Biochemist: The target is a DUF2911 domain-containing protein from Bacteroidota.

Target sequence: MYKFLFTLLTISLFSIGSLSAQENRAPSPSAKLVQKVGLTDVTIEYSRPGVKGRTIFAADGLVPFGKKWRTGANSATKITFSDAVTIGGTELAAGSYAILTTPGAKSWDVHFFPYESTRWTPYSSAEPTLTIQAMPKMLPNTVESFLITVDNLKDYSADIIMRWEKTVVSFPITVK

Starting binder sequence: SQAFLNAFFAEYPDMEERFQREFLRRYAAKNGAAAAAELEKLYEFGVQFDPKVFEQFEQFLARKAQEYLRQQ

Folding the sequences together gives this model.
């Protein structure tokens, strides 16, 4: 007759500490997505700021038109391609890129930089390896948390879609 | 250089926020509270600085990082 004694694993307050006084939730939580497009993995790692009743994209907003924006929060937004992709008629080699954008009332610039640092500030003064334009559209309802998705999947293409406040911008990628 | 700062902050990741707060405090003392508050908003929301201010910020970070390493 074997009694299985469950040894109670004593978890210290520190190991469960998301509810403890010592652990704080980040104001802009991190997100990671992985999407297969054809045979290519597209990985996006970023942090998701909230609107919090503020004016974001406007000439006098917190992210004013005509200035480069981190396109997220905390560390630089990172996109990783497992194979080469084509964006705006230009091929980008496999690897990791930082994404910054320049919002505008009629057009956004989307800038890609080889990923060399988690710090966003150096990219804002660097020369991008690729810049494309994306036309903003108005959303009917506010998207509270900045959201990046990979959608409109086809056999060898997809759209990278960014939504925040009442703005959506997107651009296609194609794979081999 | 960016390579130096990238390596430093990879090893000491919590020092960037400390140095940035000190930069803003000194910036307020020299340029006034309103100018520092505007710069703090640009940093917080990840919006591009004035190029001259960016240069001052990066030079400050490099100096603080070198000072920290000398104390090791």
């Amino acid at each position: 007759m074997y009694k299985f004694l469950f040894t109670l694993l004593t978890i210290s307050l520190f190991s469960i500490g998301s509810l403890s006084a010592q652990e704080n939730r980040a104001p802009s939580p991190s997100a990671k997505l992985v999407q297969k497009v054809g045979l290519t993995d597209v990985t996006i790692e970023y942090s998701r700021p909230g609107v919090k009743g503020r004016t974001i994209f406007a000439a006098d907003g917190l992210v004013p038109f005509g200035k480069k924006w981190r396109t997220g929060a905390n560390s630089a937004t990172k996109i990783t391609f497992s194979d080469a992709v084509t964006i705006g008629g230009t091929e980008l080699a496999a690897g990791s890129y930082a994404i910054l954008t320049t919002p505008g009332a009629k057009s956004w610039d989307v800038h890609f930089f080889p990923y060399e640092s988690t710090r966003w500030t150096p990219y804002s003064s660097a020369e991008p390896t690729l810049t494309i334009q994306a036309m903003p559209k108005m959303l009917p309802n506010t998207v509270e948390s900045f959201l990046i998705t990979v959608d409109n999947l086809k056999d060898y293409s997809a759209d990278i879609i960014m939504r925040w406040e009442k703005t959506v911008v997107s651009f296609p990628i194609t794979v081999k | 250089s960016q390579a130096f700062l990238n390596a430093f902050f990879a090893e000491y990741p919590d020092m960037e926020e400390r140095f940035q707060r000190e930069f803003l405090r000194r910036y307020a003392a020299k340029n006034g509270a309103a100018a520092a508050a505007e710069l703090e908003k640009l940093y917080e929301f990840g919006v591009q600085f004035d190029p001259k201010v960016f240069e001052q910020f990066e030079q400050f970070l490099a100096r603080k990082a070198q000072e920290y390493l000398r104390q090791q």

Structural biologist: Every structure and outcome here comes from prediction rather than measurement.

Biochemist: How does the mutant E16V+Q48H fare?

Structural biologist: It scores far below the starting design. Originally, binder Glu16 in helix 2 forms a salt bridge with target Arg119, while Gln48 in the binder's loop hydrogen-bonds to the backbone of target Lys68 and Ser124. Valine cannot keep the charge pairing, and histidine may lack glutamine's reach, but the mutant cannot be placed reliably, so neither explanation is established.

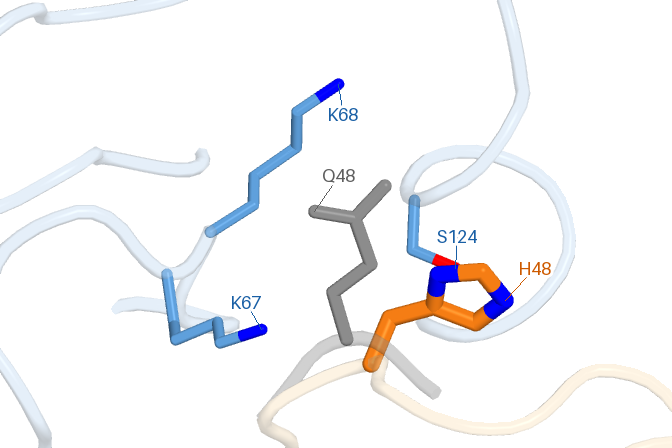
Q48H beside target Lys67, Lys68 and Ser124, with the old side chain gray, the new one orange and target residues blue. The close-ups each come from a single predicted structure, whose polar contacts are dashed; the discussion ignores those that don't recur across predictions.

Biochemist: What about N6E+G46Y?

Structural biologist: That pair is predicted to be strongly deleterious. In binder helix 1, Glu6 still hydrogen-bonds to target Ser117, as asparagine does. However, the backbone hydrogen bond between the binder's loop residue Gly46 and target Arg70 disappears, and the binder sits differently. A tyrosine ring may not fit where glycine does.

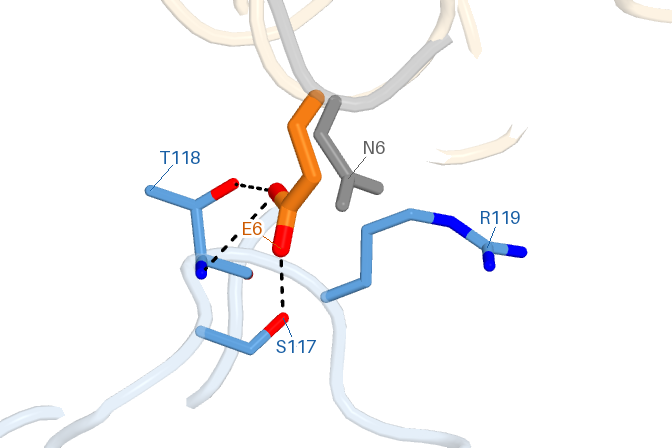
N6E near target Ser117, Thr118 and Arg119, with the old binder superimposed on the new pose.

Biochemist: And E16S+V47G?

Structural biologist: It falls far below the start in score, with no dependable placement on the target. In the starting binder's loop, Val47 nestles against target Val63, Pro64 and Lys67. Glycine would remove that packing and loosen the loop, while serine at binder position 16 would give up the salt bridge. Either could contribute.

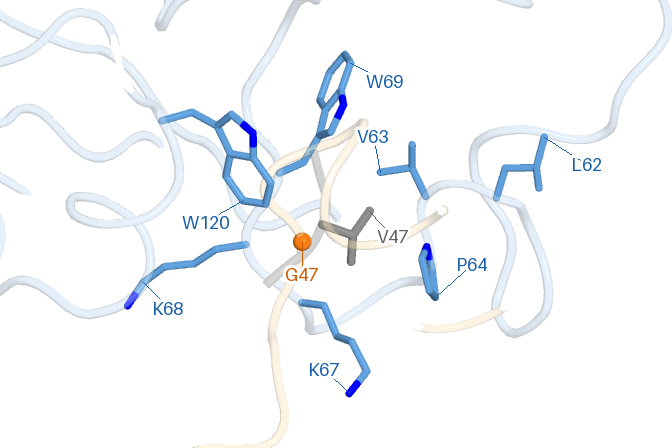
V47G, overlaid on the earlier pose, among target residues including Val63, Pro64 and Lys67.

Biochemist: What happens with L5F+F9D, both in helix 1?

Structural biologist: The combination is predicted to be very harmful. Binder Phe5 rests against target Arg119, which leucine only grazes, but replacing binder Phe9 trades its own packing on that arginine for an aspartate hydrogen bond to target Thr118. The binder shifts and loses contacts with target Thr121 and Pro122. Perhaps a ring at position 5 cannot stand in for one at position 9.

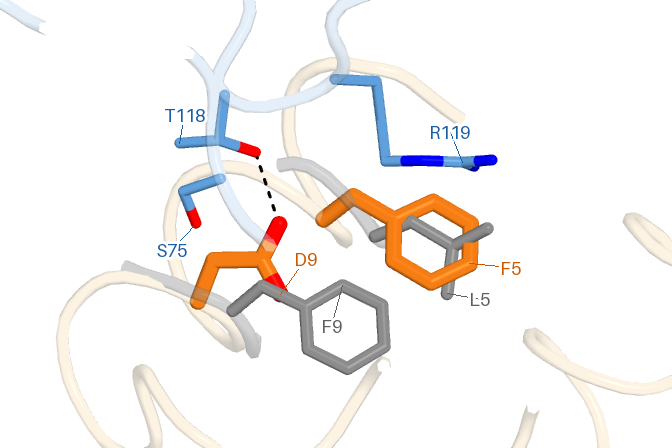
L5F+F9D near target Thr118 and Arg119, with the old binder aligned to the new pose.

Biochemist: How does F54S, in helix 4, do?

Structural biologist: It is predicted to be beneficial, and this mutant becomes the best design so far. Binder Phe54 lies against target Thr121, Pro122 and Ser125, whereas serine only brushes Ser124 and Ser125. In exchange, binder Phe49 gains packing on target Thr121, and binder Glu58 hydrogen-bonds to that threonine and meets Pro122. Removing the bulky ring plausibly lets its neighbors settle against this target helix.

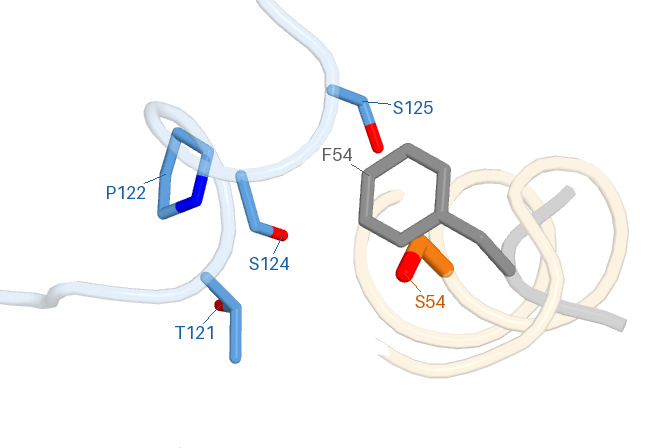
F54S beside target Thr121, Pro122, Ser124 and Ser125.

Biochemist: With F54S carried forward, what does Q48D do?

Structural biologist: The mutant scores far below the best design so far. Binder Asp48 keeps the main-chain hydrogen bond to target Lys68, but loses glutamine's side-chain bonds to the backbone of Lys68 and Ser124. Next door, binder Phe49 comes off target Trp120 and Thr121. An acid might look attractive near a lysine, but aspartate is shorter and cannot donate hydrogen bonds as an amide does, which probably matters more.

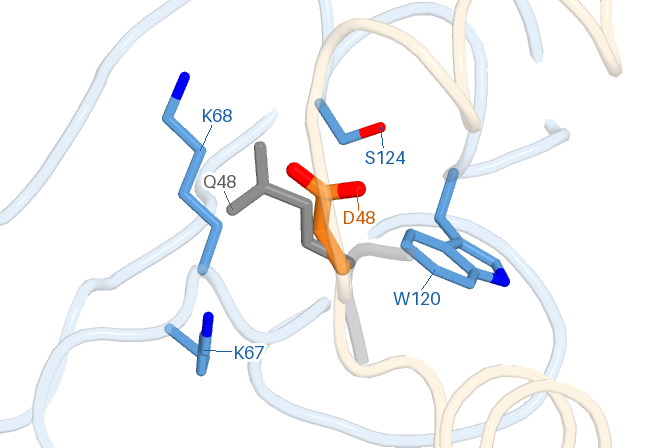
Q48D with target Lys67, Lys68, Trp120 and Ser124.

Biochemist: What is the prediction for E40L+Q48M?

Structural biologist: It is predicted to be strongly deleterious. Binder position 40, in helix 3, has no consistent target contact with either side chain. Binder Met48 still lies against target Lys68 and Ser124 but lacks the amide's hydrogen bonds, and binder Phe49 again loses its packing. This suggests that filling the space is insufficient, although E40L may share the blame.

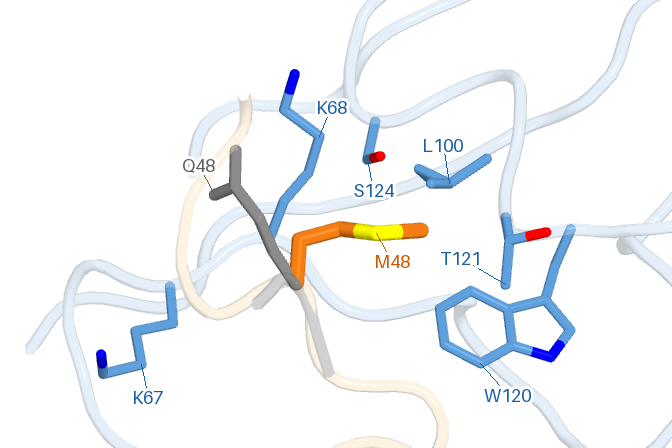
Q48M among target residues including Lys68, Trp120 and Ser124.

Biochemist: Where does E44Q+E58F land?

Structural biologist: Far below the best design so far. In binder helix 3, position 44 keeps its backbone hydrogen bond to target Arg70 but loses the one to Arg25. In helix 4, Phe58 gives up the glutamate's salt bridge with target Arg119 and its contacts with Thr121 and Pro122. Losing that charge pairing is a likely cost, though the changes are not separated.

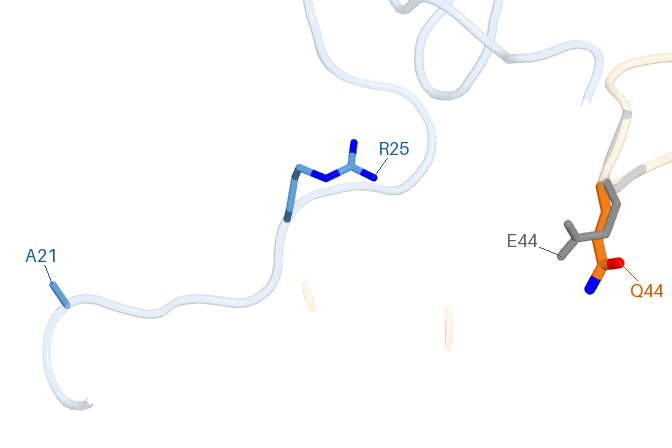
E44Q near target Ala21 and Arg25.

Biochemist: And G46E+F57I?

Structural biologist: This mutant is predicted to be very harmful, and no trustworthy bound arrangement emerges. Beforehand, binder Phe57 in helix 4 only skims target Arg119 and Thr121, whereas binder Gly46 pairs with the backbone of target Arg70. I suspect the glycine replacement, since glycine allows close approaches and backbone angles that other residues resist.

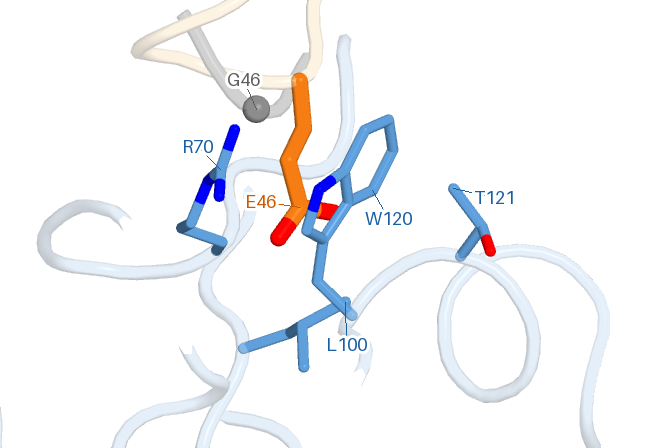
G46E with target Arg70, Leu100, Trp120 and Thr121.

Biochemist: What does Q48A give?

Structural biologist: It scores below the best design so far, though less severely than Q48D. Binder Ala48 retains the main-chain bond and packing with target Lys68, but loses the side-chain hydrogen bonds and the contact with target Ser124. Comparing the single changes suggests that removing the amide costs something, and that putting an acid there costs more.

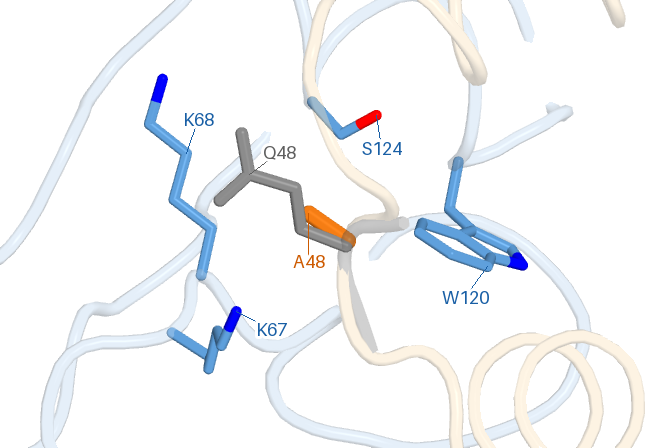
Q48A beside target Lys67, Lys68, Trp120 and Ser124.

Biochemist: How about E44S+F45H, at the end of helix 3?

Structural biologist: The pair is predicted to be helpful, so both join F54S in the best design so far. Binder Ser44 keeps the backbone hydrogen bond to target Arg70, though not to Arg25. Binder His45 preserves the backbone bond to target Trp69 and the packing on Leu62, but leaves Arg54. The contacts do not explain the gain, but they show that these backbone bonds to Trp69 and Arg70 can survive a change of side chain.

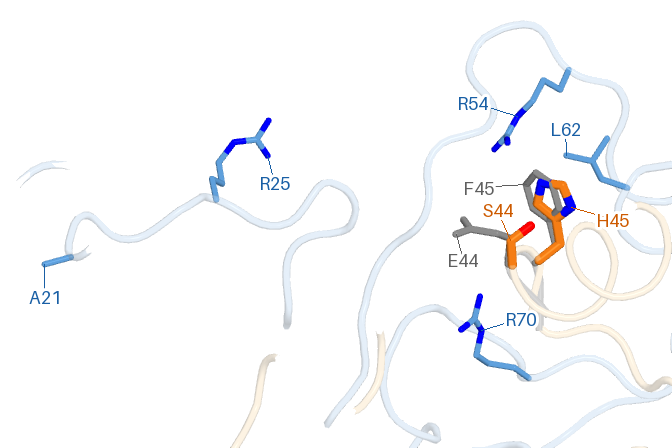
E44S+F45H near target Arg25, Arg54, Leu62 and Arg70.

Biochemist: On that background, what comes of F9Y+E58T?

Structural biologist: It is predicted to be deleterious. Binder Tyr9 no longer leans on target Arg119 as phenylalanine does. Binder Thr58 offers that arginine a hydrogen bond in place of a salt bridge, and loses touch with target Thr121 and Pro122. Both changes may therefore loosen the modelled hold on the same arginine.

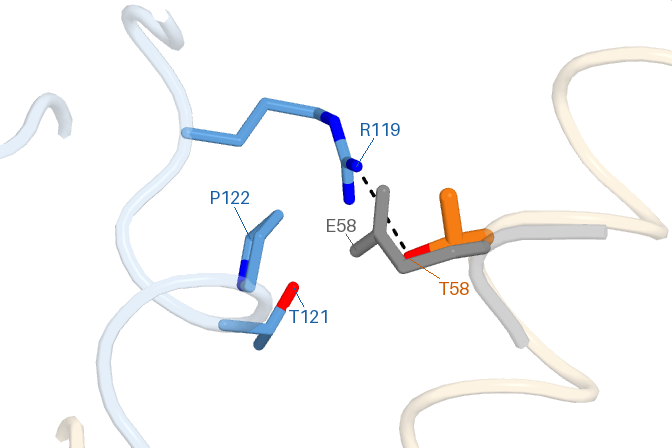
E58T beside target Arg119, Thr121 and Pro122.

Biochemist: And L5Y+N6F?

Structural biologist: That one scores far below the best design so far. Binder Tyr5, like leucine, hardly reaches target Arg119. Binder Phe6 lies against target Glu116 and Ser117 but cannot make asparagine's hydrogen bonds to the backbone of Glu116 and Thr118, and binder Gln2 loses hydrogen bonds too. A regained salt bridge from binder Glu16 to target Arg119 apparently does not compensate.

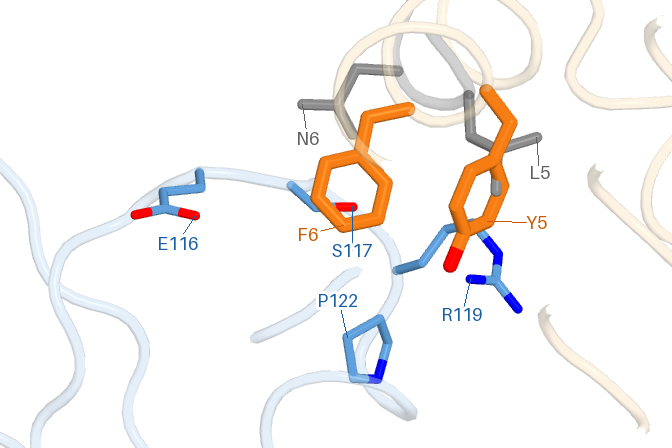
L5Y+N6F near target Glu116, Ser117 and Arg119, with the old binder superimposed on the new pose.

Biochemist: What does G46I do by itself?

Structural biologist: It is predicted to be severely harmful. The backbone pairing with target Arg70 is gone, and the binder adopts another pose in which its Ile46 merely grazes target Met1. This change isolates position 46 and, alongside the tyrosine and glutamate mutants, suggests that the loop needs glycine's small size or flexibility.

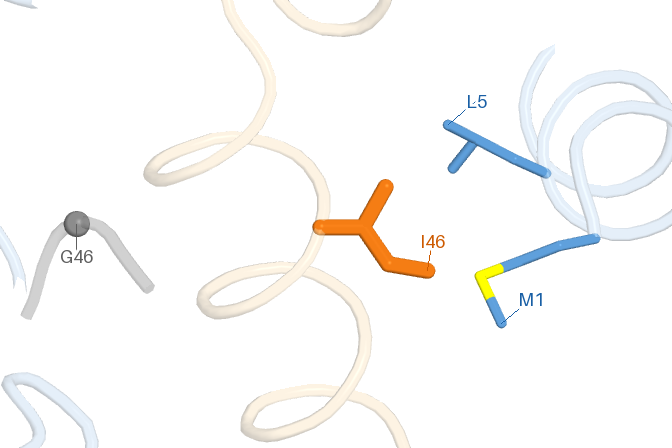
G46I near target Met1 and Leu5, with the old binder aligned to the new pose.

Biochemist: How does Q2F+E16L compare?

Structural biologist: It scores above the best design so far and takes its place. In binder helix 1, Phe2 gives up glutamine's hydrogen bonds to target Ser117 and Arg119 and spreads across Glu116, Ser117 and Pro122. Binder Leu16 packs against target Arg119, as the glutamate does without a salt bridge in the preceding design. Binder Leu5 and Asn6 also gain contacts with that arginine, although binder Glu58 leaves target Thr121 and Pro122. Better nonpolar packing around the proline and the arginine's hydrocarbon stem may explain the gain, but neither change can be credited alone.

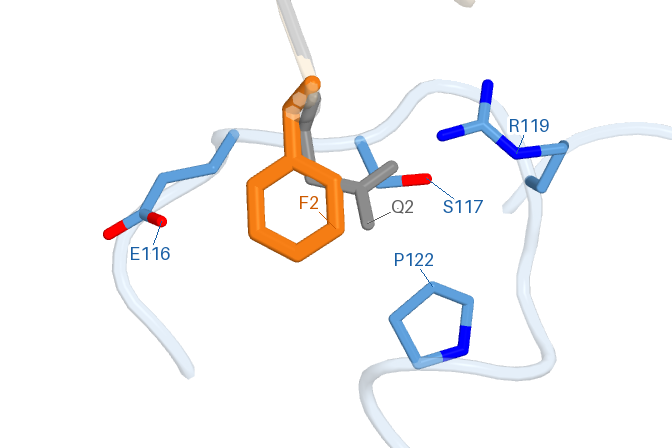
Q2F with target Glu116, Ser117, Arg119 and Pro122.

Biochemist: Keeping those, what about F49A+L61M?

Structural biologist: A strongly deleterious effect is predicted. Alanine removes the packing of the binder's loop residue Phe49 on target Trp120 and Thr121, while binder Met61 in helix 4 loses only a glancing contact with target Arg119. The binder shifts, and some helix 1 contacts go as well. The missing aromatic ring seems the likelier cause.

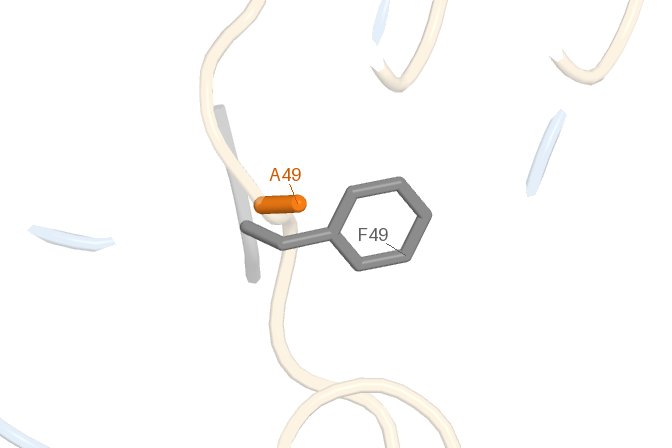
F49A, with the old binder overlaid on the new pose and no target residue near enough to draw.

Biochemist: And F2D+L5I?

Structural biologist: It scores below the best design so far. Binder Ile5 still rests on target Arg119, but binder Asp2 loses the ring's packing and brings a negative charge close to target Glu116. Binder Asn6 also lets go of target Thr118. Charge repulsion and lost packing are plausible reasons.

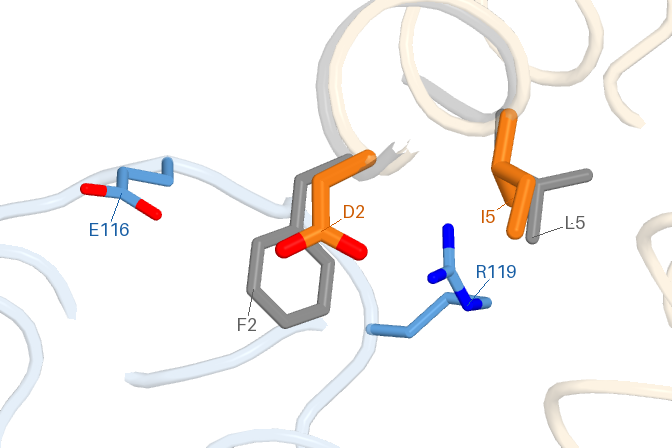
F2D+L5I near target Glu116 and Arg119, with the old binder superimposed on the new pose.

Biochemist: Which design is best overall?

Structural biologist: The one carrying Q2F+E16L+E44S+F45H+F54S. It scores far above the start, and its interface is predicted with confidence.

Final sequence: SFAFLNAFFAEYPDMLERFQREFLRRYAAKNGAAAAAELEKLYSHGVQFDPKVSEQFEQFLARKAQEYLRQQ

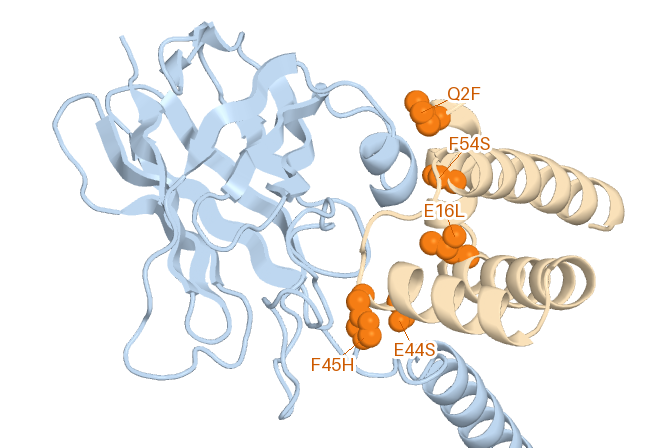
The whole final complex, with the target pale blue, the binder pale orange and side chains that differ from the start as orange spheres.

Biochemist: So what does this target want from a binder?

Structural biologist: The predictions favor a binder whose residues 44 to 48 make backbone hydrogen bonds with target Lys68, Trp69 and Arg70. Serine and histidine together suit binder positions 44 and 45. The loop does best with glycine at 46, valine at 47 against target Val63 and Pro64, a glutamine amide at 48 reaching the backbone of target Lys68 and Ser124, and an aromatic ring at 49 against target Trp120 and Thr121.

They also favor surrounding target Arg119 with nonpolar binder side chains at 5, 9 and 16, a hydrogen-bonding asparagine at 6 and a glutamate at 58. Phenylalanine suits binder position 2, and a small serine suits 54.

The clearest things to avoid in the binder are replacing Gly46 or Gln48 and keeping a bulky ring at 54. Less certainly, because the evidence comes from paired changes, the predictions disfavor acids at 2 or 9, stripping the side chains from 47 or 49, and giving up Asn6 or Glu58.